# A Nanobody at the Helical Face of a HEPN Domain

The target was a HEPN domain-containing protein from a Candidatus Woesearchaeota archaeon. The site lay mostly on its helices, where aromatic side chains sat among acidic residues and lysines.

Target sequence: MKEEVRRWMKQAQEDYETAKFNFDGKKYKSAAFWCQQSAEKAFKALLIKKTNEFPRIHDLTKLAKLNGSPLRILELCAKVNPAYTASRYPDSPKKYTKKECGQIIKYCEEVLKWVKKKLNS

Starting nanobody: QVQLVESGGGSVQAGGSLRLSCAASGQTGRIDRAGWFRQAPGKEREGVAALNGDSGYTYYADSVKGRFTVSLDNAKNTVYLQMNSLKPEDTALYYCAANLRTSDPFSGGVSFQYWGQGTQVTVSA

All structures and effects on binding described here came from computation, not from experiment. Residues are numbered sequentially along each chain, without an antibody numbering scheme.

In the starting design, which was the first baseline, the nanobody's CDR2 loop covered target Glu14, Glu17, Thr18 and Phe21. CDR3 reached from target Phe23 and Asp24 to the helix bearing Glu109 and Lys113. Framework residues Phe37, Arg45 and Trp115 also gathered around target Asp24, while framework Glu44 formed a salt bridge with target Lys26.

## CDR3 and CDR2 around target Phe21 and Asp24

The first design, Y59S+F106W+S111R, was computed to be strongly unfavorable. In the baseline, binder Tyr59 lay against target Thr18 and Phe21, Phe106 rested on target Glu109 and Lys113, and Ser111 hydrogen-bonded to target Asp24. The variant could not be placed reliably on the target, and no single mutation could be blamed.

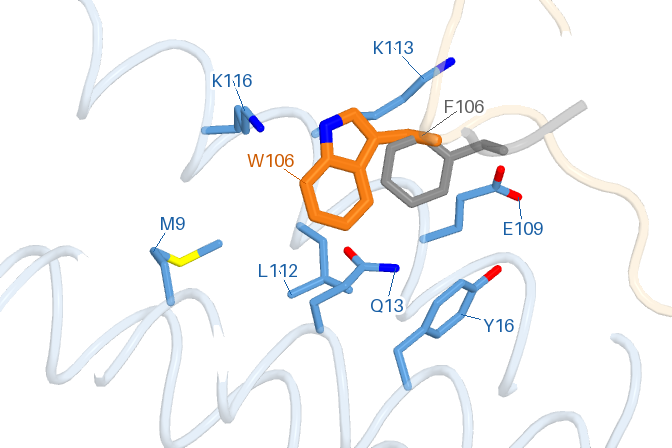
F106W, with the old side chain gray, the new one orange, and target residues including Tyr16, Glu109 and Lys113 blue. Each close-up shows one of several predicted models, with close polar atoms joined by dashes; the text goes by what most predictions agree on, which may be fewer bonds.

With R33S+A50P+F106L, computed binding went down. Replacing Arg33 in CDR1 removed a positive charge near target Lys20, Pro50 still met target Phe21, and Leu106 lay against target Tyr16, Leu112 and Lys113. However, binder Asn52 lost its hydrogen bond to target Glu17, Tyr57 left target Glu14, and binder Asp32 came near the like-charged Glu17. These indirect changes may have outweighed any relief from repulsion.

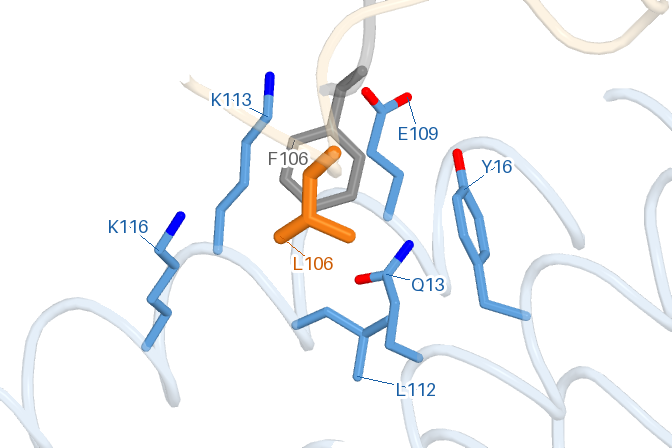
F106L among target Tyr16, Glu109, Leu112 and Lys113.

S111N alone sent computed binding sharply down. The serine hydrogen bond from CDR3 to target Asp24 gave way to a complex with no dependable arrangement. Asparagine can also donate a hydrogen bond, so its longer, bulkier amide perhaps did not fit the geometry.

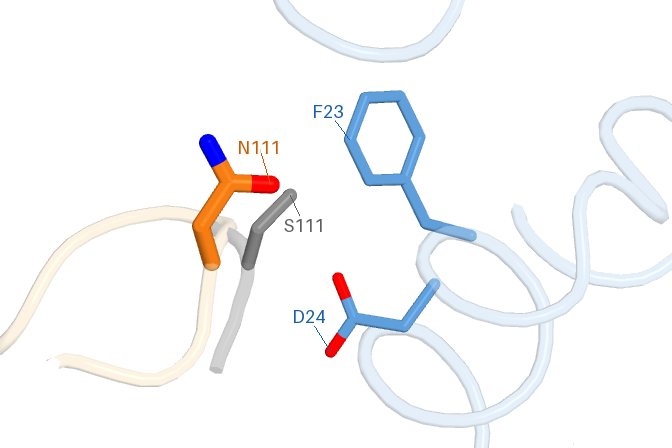
S111N beside target Phe23 and Asp24.

On its own, F106L left computed binding about the same, and it was not adopted. Where the phenylalanine had leaned on target Glu109 and Lys113, the leucine made no persistent contact. The ring therefore seemed to contribute little, and the earlier decline with R33S+A50P+F106L more likely involved the other mutations.

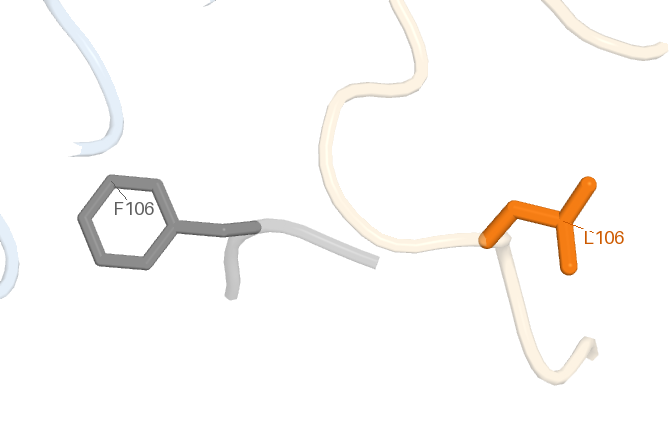
F106L, with the old binder laid onto the new pose and no target residue near enough to be drawn.

A50D+N52P+F112P was computed to be highly unfavorable. Binder Ala50 had touched target Phe21, Asn52 had hydrogen-bonded to target Glu17, and the Phe112 backbone had bonded to target Asp24. No trustworthy pose emerged, but chemistry suggested possible causes: aspartate would put a charge against an aromatic ring, and proline offers neither asparagine's amide nor a backbone NH.

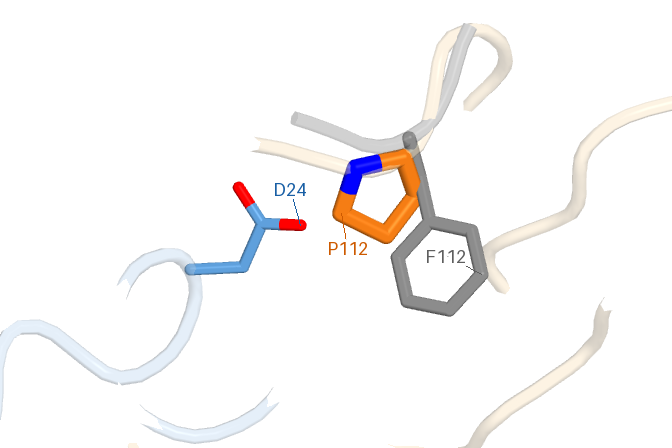
F112P near target Asp24, with the variant laid onto the earlier design's pose.

Computed binding went down steeply with N52S+Y59T+V110W. In the baseline, Val110 of CDR3 nestled among target Phe23, Ile105 and Lys106. Tryptophan may have been too large there, while the shorter CDR2 side chains may have fallen short of target Glu17, Thr18 and Phe21. The variant's placement was too uncertain to separate these ideas.

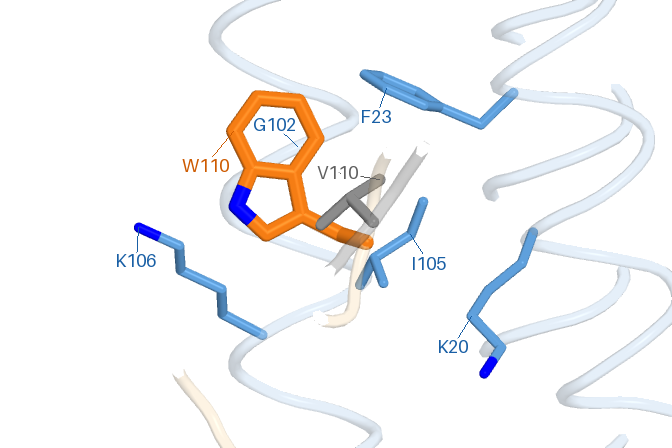
V110W among target Phe23, Ile105 and Lys106.

For S111K, the computed effect was strongly unfavorable. A lysine might have been expected to replace the serine's hydrogen bond to target Asp24 with a salt bridge, yet the nanobody found no well-defined position. Complementary charge apparently could not compensate for so long a side chain.

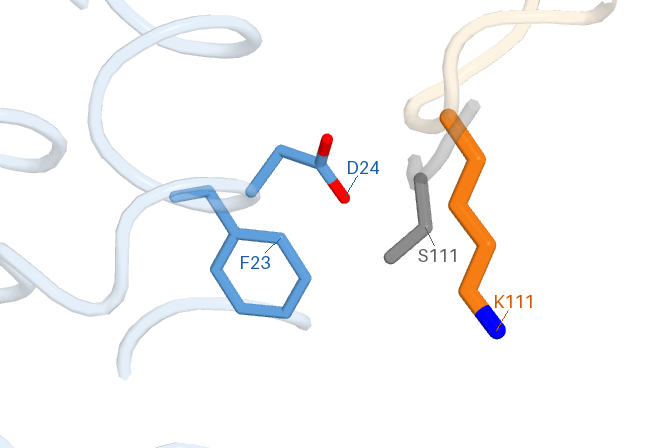
S111K next to target Phe23 and Asp24.

A50V+Y57S+S111Y brought computed binding far down. The mutations added bulk beside target Phe21, removed the ring that had lain on target Glu14 along with its hydroxyl, and replaced the small partner of target Asp24 with a large aromatic residue. No reliable new contacts were available. Losing binder Ser111 was a plausible cause, given the single mutations there, though it was not isolated here.

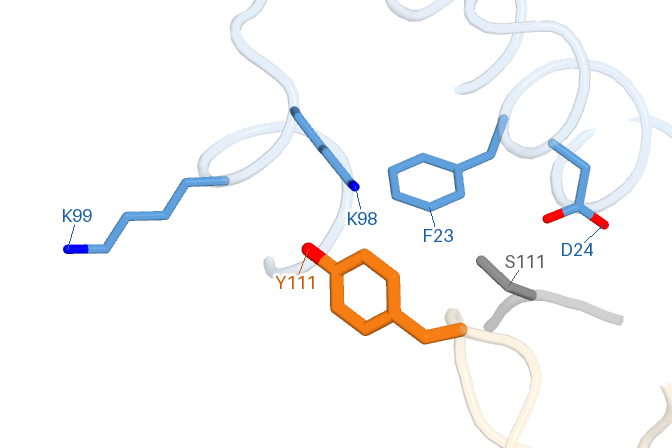
S111Y with target Phe23, Asp24, Lys98 and Lys99.

The single mutation S111G was computed to be very unfavorable, and it left the binding mode unresolved. Glycine cannot crowd its neighbors, so excess size could not explain every result at this position. A better inference was that target Asp24 needed a short hydrogen-bond donor just where serine put its hydroxyl, although glycine may also have loosened the loop.

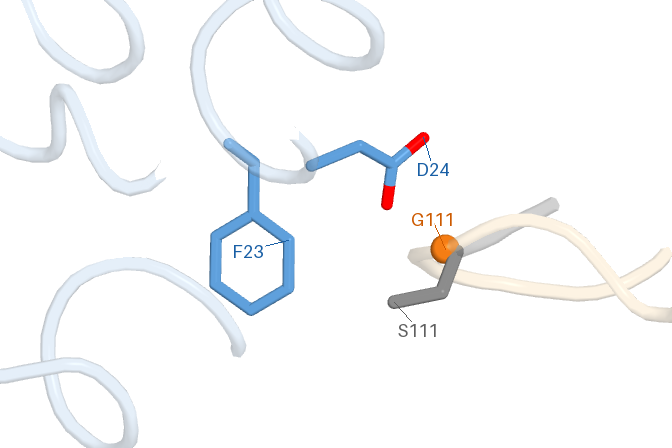
S111G alongside target Phe23 and Asp24.

## CDR2 along target Glu14, Glu17 and Thr18

With Y57W, computed binding went up, and this design became the baseline. Binder Tyr57 had rested on target Glu14 and hydrogen-bonded to Thr18. Tryptophan kept both interactions and spread its packing across target Glu17 and Thr18. The broader indole probably covered more of the helix, including the nonpolar stems of the glutamates, while still supplying a polar group.

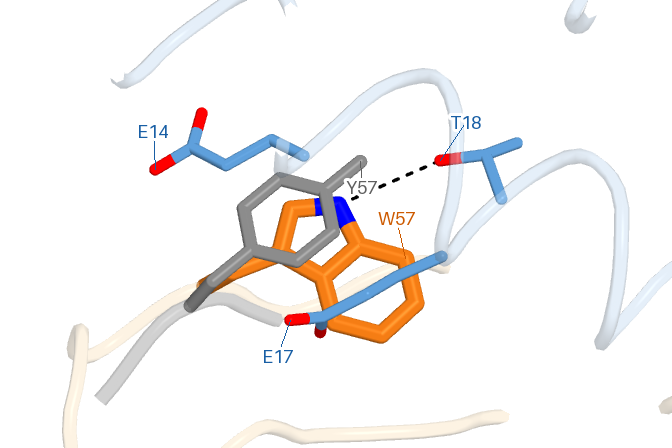
Y57W against target Glu14, Glu17 and Thr18.

W57Y+F106D+S111G drove computed binding down markedly, with no credible pose for the variant. The design gave up the indole and removed the hydroxyl facing target Asp24, both already shown to matter. It also put a negative charge where binder Phe106, in this baseline, met target Tyr16, Glu109, Leu112 and Lys113. Repulsion from Glu109 was possible but unproven.

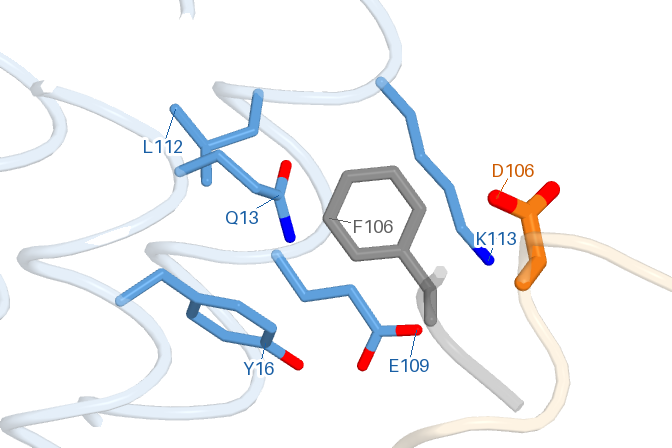
F106D near target Tyr16, Glu109, Leu112 and Lys113, with the variant laid onto the earlier design's pose.

## The flanks of the site, near target Thr18 and Lys113

The combination S55R+Y59R+G109L was computed to be severely unfavorable. Binder Ser55 and Gly109 had only grazed target Lys10 and Lys20, respectively, while Tyr59 had covered target Thr18 and Phe21. Arg55 may have been repelled by the nearby lysine, or leucine may have strained a CDR3 turn suited to glycine. Without a settled model of the complex, these remained conjectures.

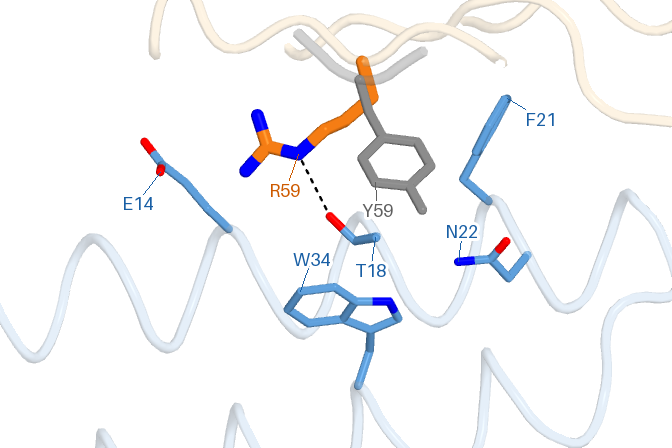
Y59R with target Thr18, Phe21, Asn22 and Trp34.

Y59K+P105R+F106L was computed to be favorable, and all three mutations entered the baseline. In CDR2, Lys59 lay against target Thr18 and Phe21 as the tyrosine had, presumably through its hydrocarbon stem. In CDR3, Leu106 retained contact with target Glu109 and Lys113, though not Tyr16 and Leu112. Arg105 had no lasting partner, where proline had brushed target Lys116, and binder Trp57 lost its hydrogen bond to target Thr18. The contacts did not explain the gain, and no one mutation could be credited.

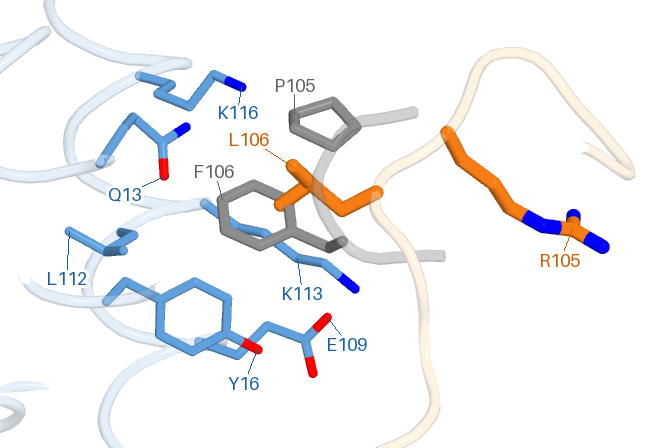
F106L and P105R near target Glu109, Lys113 and Lys116.

Computed binding went far down with W57R+R105S+S111G, and the nanobody's position became uncertain. Binder Arg105 had no stable contact to lose, but Trp57 had spanned target Glu14, Glu17 and Thr18, and Ser111 had bonded to target Asp24. Any attraction between Arg57 and those glutamates failed to rescue a design carrying Gly111.

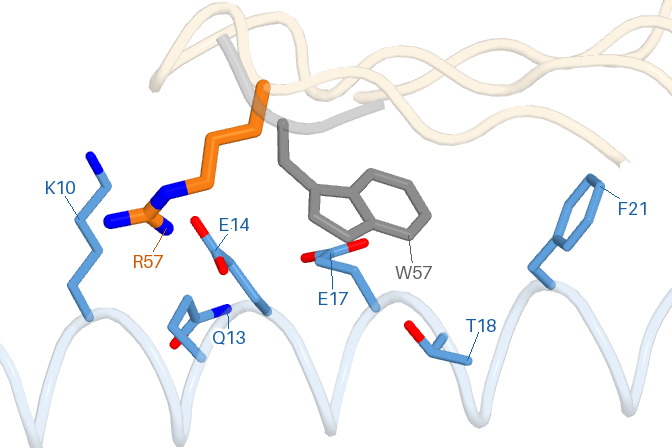
W57R among target Glu14, Glu17, Thr18 and Phe21.

A50V+L106Q+G109K was computed to be strongly unfavorable. Binder Val50 still met target Phe21, Gln106 lost the leucine's hold on target Glu109 and Lys113, and Lys109, like the glycine, only skimmed target Lys20. Elsewhere, binder Arg33 gained contact with target Lys20 and a salt bridge to Asp24, against which binder Phe112 also settled. But binder Phe37 left target Phe21, Asn52 lost its hydrogen bond to target Glu17, and Lys59 left target Thr18. The interface seemed to have shifted, at a cost the new salt bridge did not repay.

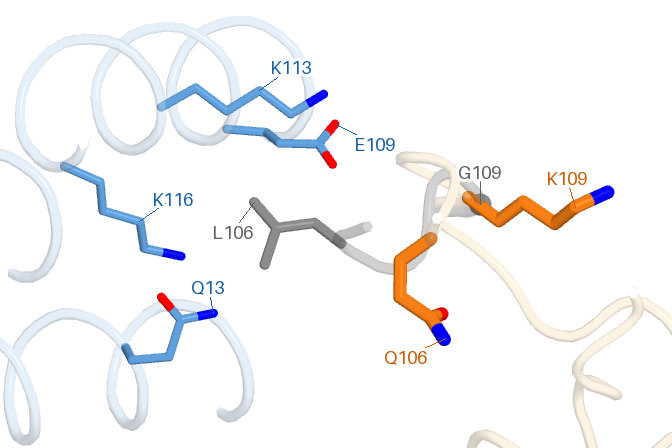
L106Q and G109K, shown with target Gln13, Glu109, Lys113 and Lys116.

## The interface as a whole

The best design carried Y57W+Y59K+P105R+F106L. Its computed binding was higher than that of the starting nanobody, and its interface was predicted with moderate confidence.

Final sequence: QVQLVESGGGSVQAGGSLRLSCAASGQTGRIDRAGWFRQAPGKEREGVAALNGDSGWTKYADSVKGRFTVSLDNAKNTVYLQMNSLKPEDTALYYCAANLRTSDRLSGGVSFQYWGQGTQVTVSA

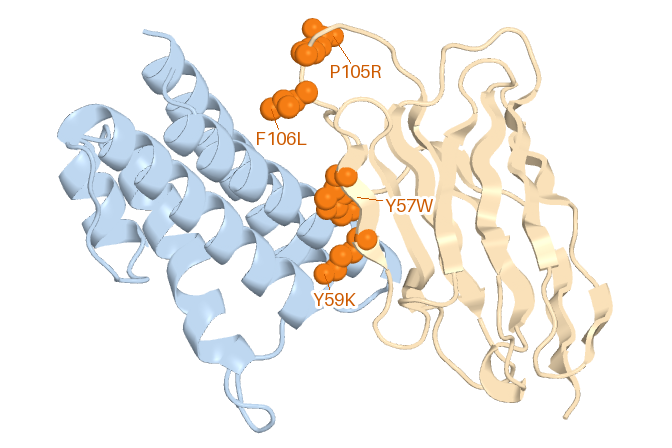
The whole final complex, with the target pale blue, the binder pale orange, and side chains that differ from the start as orange spheres.

The predictions favored a binder built around target Asp24, with hydrogen bonds from binder Ser111 and the Phe112 backbone. On the helix bearing target Glu14, Glu17 and Thr18, they preferred the broad ring of tryptophan to tyrosine at binder position 57. The best design also kept small Ala50 against target Phe21, polar Asn52 at target Glu17, compact Val110 by target Phe23 and Ile105, and Gly109 in CDR3, although these were changed only in combinations. The framework contacts from Phe37, Glu44, Arg45 and Trp115 persisted but were never tested by mutation.

There was more latitude at binder position 106, which accepted phenylalanine or leucine, and at 59, where tyrosine or lysine could reach target Thr18 and Phe21. The predictions disfavored combinations that disturbed the contacts around target Glu17 and Phe21. Above all, they disfavored replacing binder Ser111, whether with a smaller residue, a longer polar one or one of complementary charge.